Q: The target is a UpxY family transcription antiterminator from Bacteroidales: MDPNADKQWFAIRVTYSRELTVKAYFEASSIECFVPMRYTLKIQRGKKRRVLEPVIHNLLFVHISKTELDRIKTTMGIRLPIRYMMQTDNGKRIPIVVPDDQMRHFMAVTATYDEQLLYLDPAEINFQQGDLVRITQGIFTGVVGRFLRIKGGRSRRVVVSVQGVMAVATAALPASFVEKIE

The starting binder is a nanobody, with both chains numbered sequentially: QVQLVESGGGLVQAGGSLRLSCAASGNISSNYIVGWYRQTPGSQRELVATIANGELFYAGNTNYVDSVKGRFTISGDNAKNTVYLQMSSLKPEDTAVYYCNLLQDDPKREILTSYWGQGTQVTVSS

Modelled complex:
């Protein structure tokens, strides 16, 4: 047992499209984790079928201390093919850590499985364009994010990102469904 | 090579009990985790309980999610290659398809491999 319970959300690359297997391992070890999932339409044997699958393969978020995750990586080795996603901070490469509030709002939006959700590359979004808002009506009530237009769209959406890893936009929402946060 | 078959589901009144079984056939590793998961339409499968064997696994021998602690018990019978989920004090929110998952070493590659059963329906009437 790790005496330091200072858990953080890490973004993890998983080799060989094993993110759901890795999720099962963490869950069985009582470690909180998340794989963003969505329904997609697939044609199997000539018929359309809705399939729930990862939004981005080889990606998993895990809520754990760095010390404990490093111990797991060492102990499991190639059996659990994971590595930290890294970012550059002042010339140093450090693991990406997602702030708890970003992760909470991201999970709340993705867990609706709303077919109108858009999954976006954060690098393509001008977050300064939109106000910081709270959604007050509908299935996304309580979610906080940036209220802005996505390139090519006419209506504004609330966009939530997870520390440069990925972003999700709600369905288009009228301004009456949001309140600005000062 | 591994197959899992769940059984024991059915309709039960709130407050009642059911015992689910997960029978495994094929080559079972000395290092494994068996988990019971459940799923309602439109949601991801969620973990319910696990039982582990072998020194490679972090969480010890058994684990439960908070919503079922004190009500569900996971156990194994190695002689029958079977894992059980004893469910007591059942609630309508326990209604779901229950799936058995086996996570073990791939005998050829030393990478963890996951196997799933077909699922068994549990319905708890109020």
């Amino acid at each position: 047992m790790d005496p330091n319970a200072d858990k953080q959300w890490f973004a993890i690359r998983v080799t060989y499209s094993r993110e759901l297997t890795v999720k099962a391992y963490f869950e069985a070890s009582s470690i909180e984790c998340f794989v963003p999932m969505r329904y997609t339409l697939k044609i199997q044997r000539g018929k359309k079928r809705r399939v729930l699958e990862p939004v981005i393969h080889n990606l998993l978020f895990v809520h754990i201390s760095k010390t404990e995750l490093d111990r797991i990586k060492t102990t499991m080795g190639i059996r659990l093919p994971i590595r930290y996603m890294m970012q550059t901070d002042n010339g140093k490469r450090i693991p990406i850590v997602v702030p708890d509030d970003q992760m909470r709002h991201f999970m709340a939006v993705t867990a609706t499985y709303d077919e109108q959700l858009l999954y976006l590359d954060p690098a393509e979004i001008n977050f300064q364009q939109g106000d910081l808002v709270r959604i007050t009506q509908g299935i996304f009530t309580g979610v906080v994010g940036r209220f802005l237009r996505i390139k090519g769209g006419r209506s504004r959406r609330v966009v939530v990102s997870v520390q440069g890893v990925m972003a999700v936009a709600t369905a288009a929402l009228p301004a009456s469904f949001v309140e600005k946060i000062e | 090579q591994v197959q899992l078959v769940e059984s024991g589901g059915g309709l039960v009144q709130a407050g009642g009990s059911l015992r689910l079984s997960c029978a495994a056939s094929g080559n079972i590793s000395s290092n494994y985790i068996v988990g019971w998961y459940r799923q309602t339409p439109g949601s991801q499968r969620e973990l319910v309980a696990t039982i582990a064997n072998g020194e490679l696994f972090y969480a010890g021998n058994t684990n439960y999610v908070d919503s079922v602690k004190g009500r569900f018990t996971i156990s194994g019978d190695n002689a029958k290659n079977t894992v059980y989920l004893q469910m007591s004090s059942l609630k309508p929110e326990d209604t779901a398809v229950y799936y058995c998952n086996l996570l073990q070493d791939d005998p050829k590659r030393e990478i963890l491999t996951s196997y799933w059963g077909q699922g068994t329906q549990v319905t708890v009437s109020s």

A: All structures and binding effects here are model predictions, so experiments might show something different.

Q: What is the predicted binding consequence of the binder mutation Ile111Val?

A: None. In CDR3, Ile111 touches the target's Tyr16, Arg18, Arg79 and Pro81, while the shorter valine reaches only Arg18. The other contacts seem to add little. The starting design remains the reference, the best so far, on which each step builds.

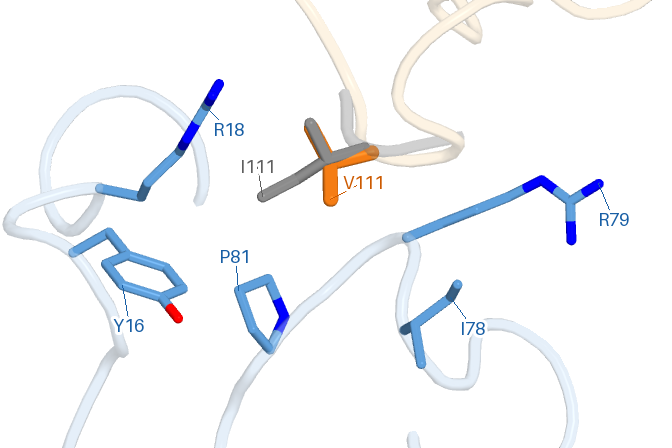
Ile111Val, with the old side chain in gray, the new one in orange, and target Tyr16, Arg18, Ile78, Arg79 and Pro81 in blue. Each close-up shows one of several predicted models, with close polar atoms joined by dashes; a bond that most other predictions lack is treated as absent in the text.

Q: How does Asn31Ile affect affinity for the target?

A: Predicted affinity decreases. Neither residue at this CDR1 position has a steady target contact. Elsewhere, binder Tyr58 loses its contact with target Ser29 and its hydrogen bond to target Glu68, but the link to the mutation is unclear. Asn31 stays.

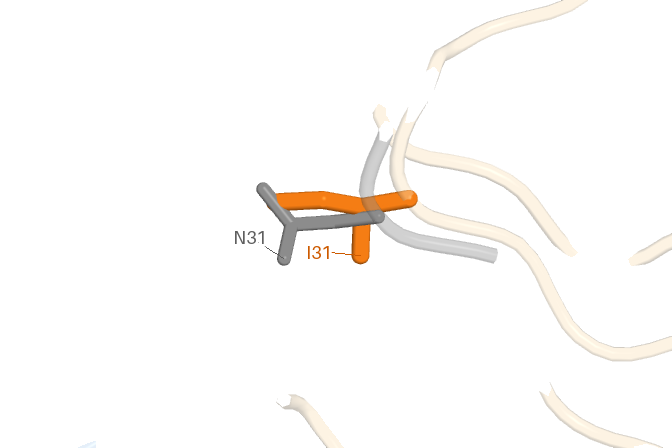
Asn31Ile, with no target residue near enough to draw.

Q: Suppose Leu112Trp is introduced. What happens to binding?

A: It is expected to weaken. Leu112 in CDR3 lies against the target's Tyr25, Met76 and Arg79, and its backbone hydrogen-bonds to Arg18 and Arg79. Tryptophan may be too bulky here, but it cannot be placed reliably, so that explanation is tentative. Leucine is kept.

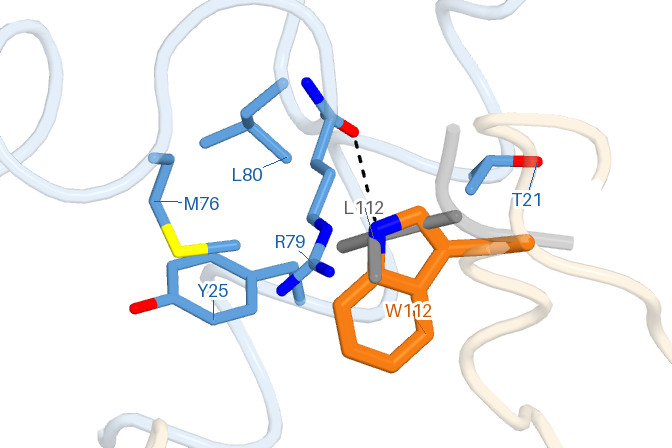
Leu112Trp among target Thr21, Tyr25, Met76, Arg79 and Leu80.

Q: Is Tyr58Asn a gain, a loss or neutral for binding?

A: A predicted gain. Tyr58 in CDR2 touches the target's Ser29, Ile31 and Glu68 and hydrogen-bonds to Glu68, whereas the smaller asparagine makes no lasting contact. The contacts do not explain why giving these up helps. This variant becomes the reference.

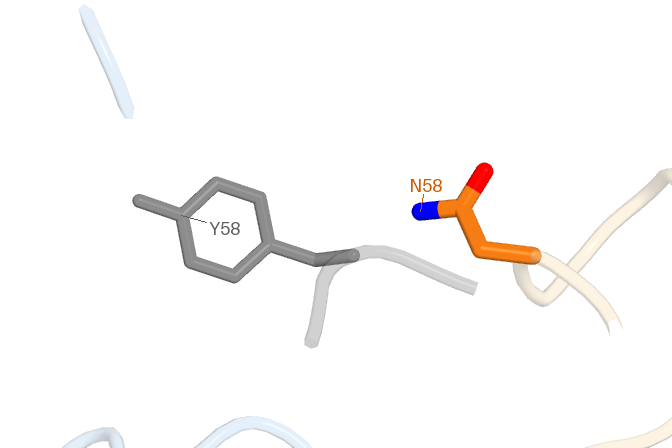
Tyr58Asn, with the old binder overlaid on the new pose and no target residue close enough to draw.

Q: Is Ile111Phe an upgrade or a downgrade?

A: Neither; the prediction is a sideways move. The aromatic ring keeps the target's Tyr16 and Pro81 and trades Arg18 and Arg79 for Ile78. As with valine, this position seems tolerant of a different hydrophobic shape. The reference keeps Ile111.

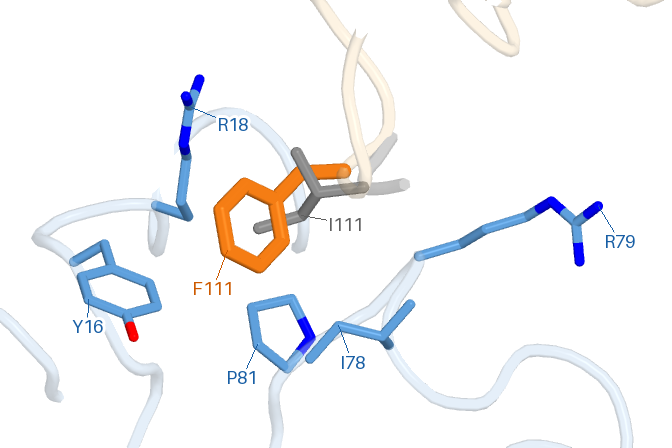
Ile111Phe beside target Tyr16, Arg18, Ile78, Arg79 and Pro81.

Q: What verdict describes the modelled effect of Leu56Gly on binding?

A: Decline. In the reference, Leu56 of CDR2 rests against the target's Met76 and Arg79. Glycine has no side chain to reach them, and binder Leu112 also loses its packing against Arg79. The leucine probably helps cover this patch, and it stays.

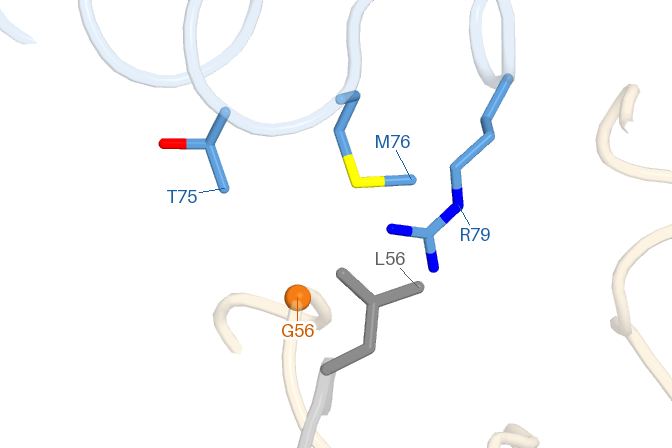
Leu56Gly near target Thr75, Met76 and Arg79.

Q: What does Leu103Tyr do to affinity?

A: Computed affinity decreases sharply. Leu103 in CDR3 contacts target Tyr25, while tyrosine meets Thr21 and Ala24 on the same helix instead. Binder Leu112 loses target Tyr25 and Met76, and binder Ile111 loses target Arg79, suggesting that a poor fit here unsettles the loop. The mutation is dropped.

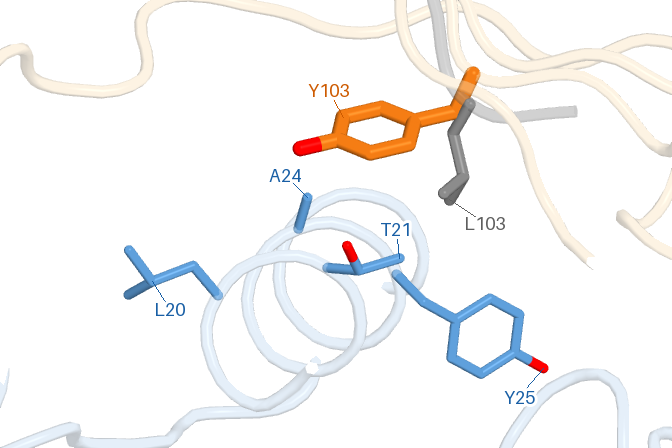
Leu103Tyr against target Leu20, Thr21, Ala24 and Tyr25.

Q: If the binder takes Leu56Asn, what happens to its binding?

A: It probably weakens, according to the prediction. Asparagine loses target Met76 and only grazes Arg79, and binder Leu112 again stops packing against that arginine. Taken with glycine, this suggests a need for nonpolar surface, which a polar amide cannot supply. Leu56 is retained.

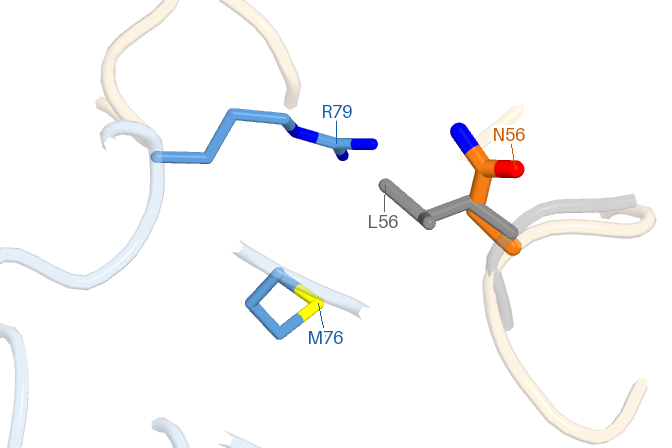
Leu56Asn beside target Met76 and Arg79.

Q: Does Asp105His count as gain, loss or neutral?

A: A large predicted loss. Asp105 in CDR3 forms a salt bridge with target Arg79. Histidine still touches the arginine and hydrogen-bonds to it, but lacks the negative charge, which is probably what matters. Binder Gln44 also loses target Leu52, and binder Ile111 loses Arg79. Aspartate stays.

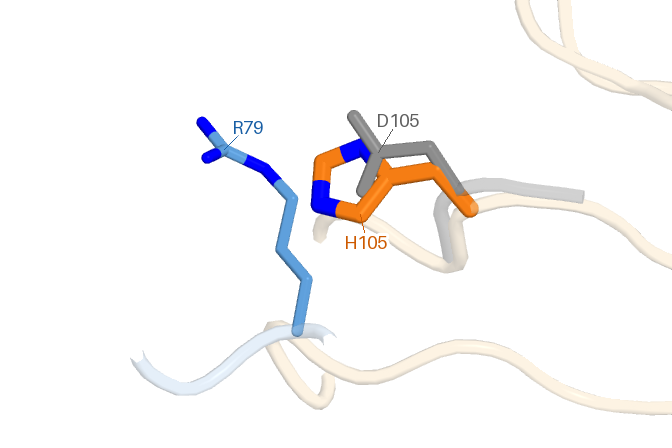
Asp105His facing target Arg79.

Q: For binding, is Leu112Ile an upgrade or a downgrade?

A: A predicted downgrade. Isoleucine keeps the backbone hydrogen bond to target Arg18 and still touches Met76 and Arg79, but loses Tyr25 and the backbone bond to Arg79. The binder's Leu56 and Ile111 lose that arginine too. Branching closer to the backbone may spoil a fit that favors leucine's shape, and the reference is unchanged.

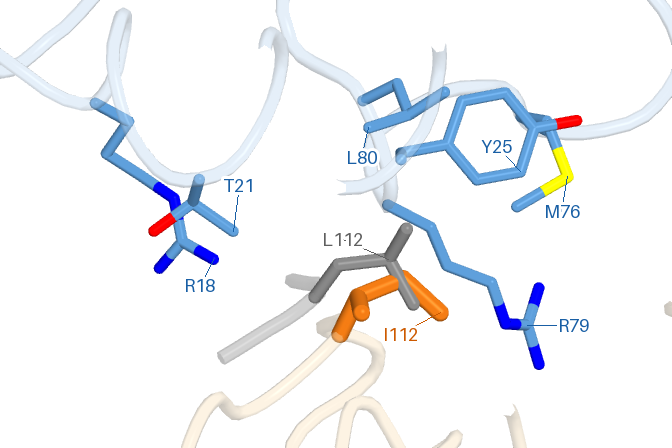
Leu112Ile among target Arg18, Tyr25, Met76 and Arg79.

Q: How does predicted binding respond to Leu103Trp?

A: Decline, and a steep one. Like tyrosine, tryptophan exchanges target Tyr25 for Thr21 and Ala24. Binder Ile33 picks up Tyr25, but binder Leu112 loses it, and the binder's Leu56 and Ile111 lose target Arg79. A large ring seems to disturb the surrounding packing, and it is not kept.

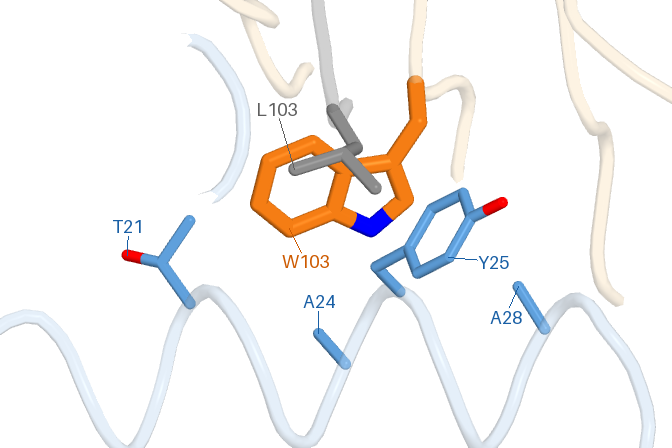
Leu103Trp against target Thr21, Ala24, Tyr25 and Ala28.

Q: What is the effect of Leu103Asn on affinity?

A: Modelled affinity decreases greatly. Asparagine only brushes the target's Thr21, Ala24 and Tyr25. Binder Ile33 gains a contact with Tyr25 and binder Thr50 a hydrogen bond to the backbone of target Ala28, without making up the difference. Bulk alone therefore cannot explain this position: all three replacements give up leucine's close nonpolar fit with Tyr25, the likelier cause. Leu103 stays.

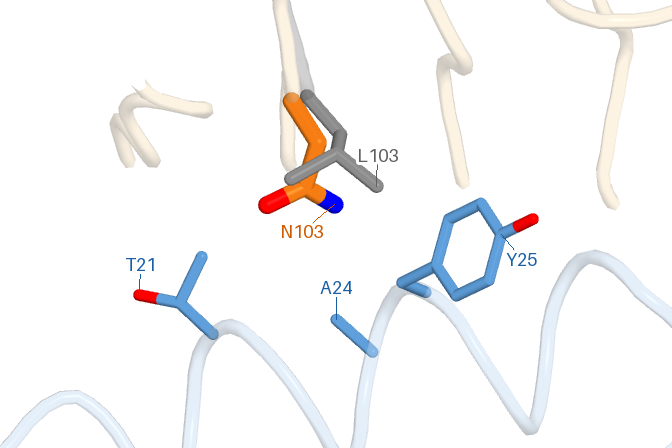
Leu103Asn near target Thr21, Ala24 and Tyr25.

Q: Suppose this step introduces Thr50Ser. How does binding respond?

A: It is predicted to improve. Thr50 in CDR2 sits against target Ala28. Serine, one methyl group smaller, keeps that contact and adds a hydrogen bond to the alanine's backbone, while binder Ile33 gains target Tyr25. The smaller residue may let its hydroxyl approach the helix more easily. This is the new reference.

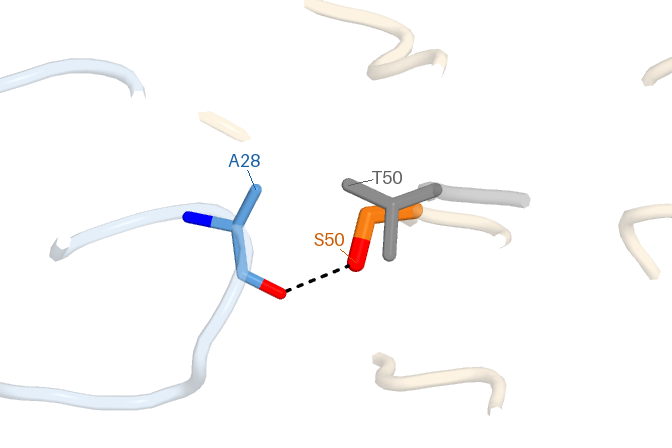
Thr50Ser beside target Ala28.

Q: Which label fits Ser114Leu: gain, loss or neutral?

A: Gain, as computed. Ser114 in CDR3 touches only target Thr21, whereas leucine spans Thr21 and Ala24, plausibly burying more of the helix's nonpolar surface. Binder Gln44 gains target Met37, although the binder's Ile33, Leu56 and Phe57 lose target Tyr25, Arg79 and Met76, respectively. Leu114 joins the reference.

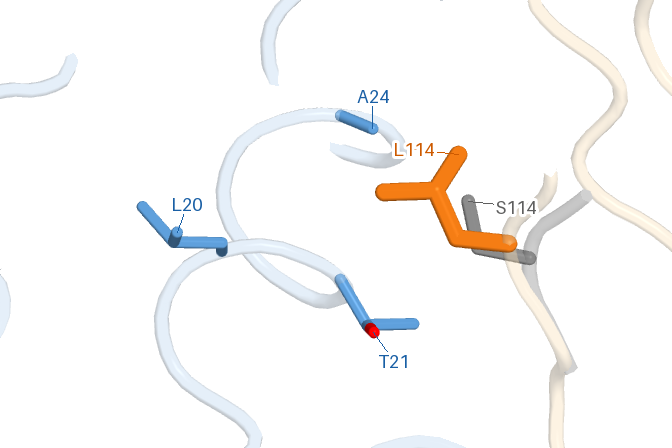
Ser114Leu against target Leu20, Thr21 and Ala24.

Q: Does Pro107Leu upgrade or downgrade binding?

A: Neither; predicted binding is about the same. Pro107 in CDR3 only skims target Arg79, and leucine finds no steady partner. Binder Gly42 gains a backbone hydrogen bond to target Tyr39 and binder Ile111 gains target Pro81, while binder Gln44 loses target Met37. The position appears peripheral, and proline stays.

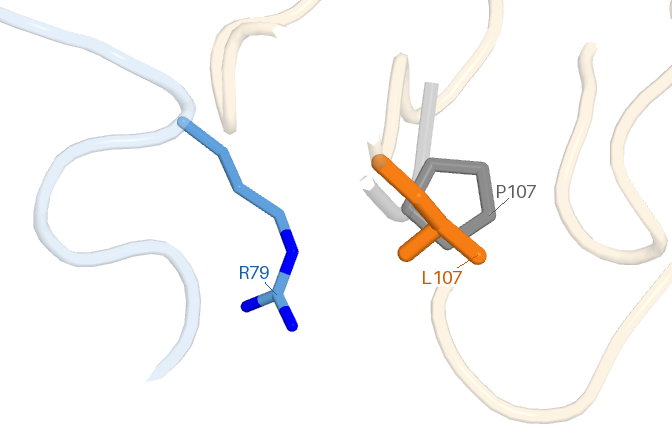
Pro107Leu near target Arg79.

Q: What verdict sums up the predicted binding effect of Leu114Val?

A: Decline. Valine keeps target Thr21 but, like serine, misses Ala24, so reach seems to matter. Binder Leu112 loses its backbone hydrogen bond to target Arg18, and binder Gln44 loses target Met37. A potentially repulsive approach between binder Arg109 and target Arg18 also disappears, without offsetting the losses. Leu114 is kept.

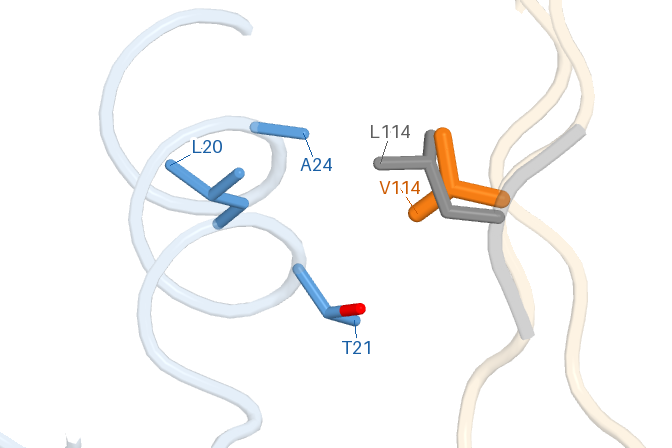
Leu114Val beside target Leu20, Thr21 and Ala24.

Q: How does affinity change with Ser50Leu?

A: Predicted affinity falls steeply. Leucine still touches target Ala28, but in the binder's framework Leu47 loses target Glu27, and Asn63 loses its hydrogen bond to the Ala28 backbone. Binder Gln44 shifts from target Met37 to Leu52, and new contacts with target Tyr39 and Pro81 do not compensate. The larger side chain probably props the framework away from the helix. Ser50 stays.

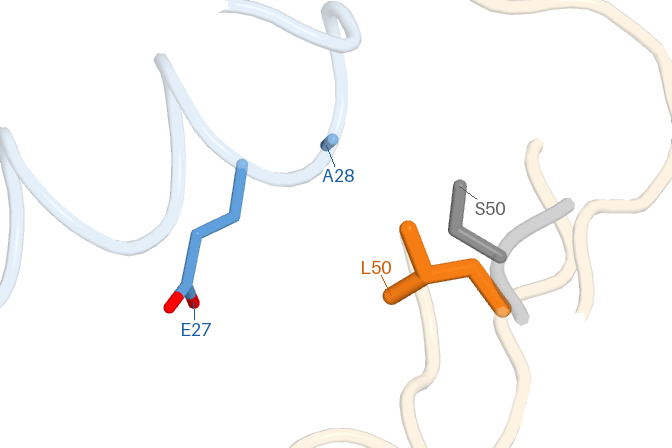
Ser50Leu against target Glu27 and Ala28.

Q: Which design is best overall?

A: The one carrying Thr50Ser, Tyr58Asn and Ser114Leu, which has a confidently modelled interface and is predicted to bind far better than the start: QVQLVESGGGLVQAGGSLRLSCAASGNISSNYIVGWYRQTPGSQRELVASIANGELFNAGNTNYVDSVKGRFTISGDNAKNTVYLQMSSLKPEDTAVYYCNLLQDDPKREILTLYWGQGTQVTVSS

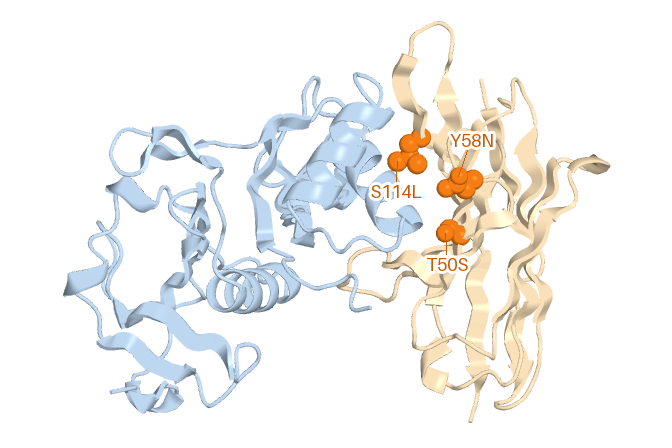
The whole final complex, with the target in pale blue, the binder in pale orange, and the side chains changed by Thr50Ser, Tyr58Asn and Ser114Leu as orange spheres.

Q: What does this target want from a binder?

A: The predictions favor closely fitted aliphatic side chains on two patches. Along the target helix from Thr21 to Ala28, binder Leu103 meets Tyr25, binder Leu114 spans Thr21 and Ala24, and the small binder Ser50 sits against Ala28. Around the target's Met76 and Arg79, they favor the binder's Leu56 and Leu112, with a negative charge at binder position 105 to pair with the arginine. The binder's framework adds hydrogen bonds from Tyr37, Gln44 and Asn63, though no step tests their worth.

The predictions most strongly disfavor aromatic rings or asparagine at binder position 103, histidine in place of Asp105, and bulk at 50. They also disfavor glycine or asparagine at 56, reshaping Leu112, shortening Leu114 and isoleucine at 31. Positions 107 and 111 tolerate the mutations tried, and position 58 does better with asparagine than tyrosine, so more contact does not always mean better predicted binding.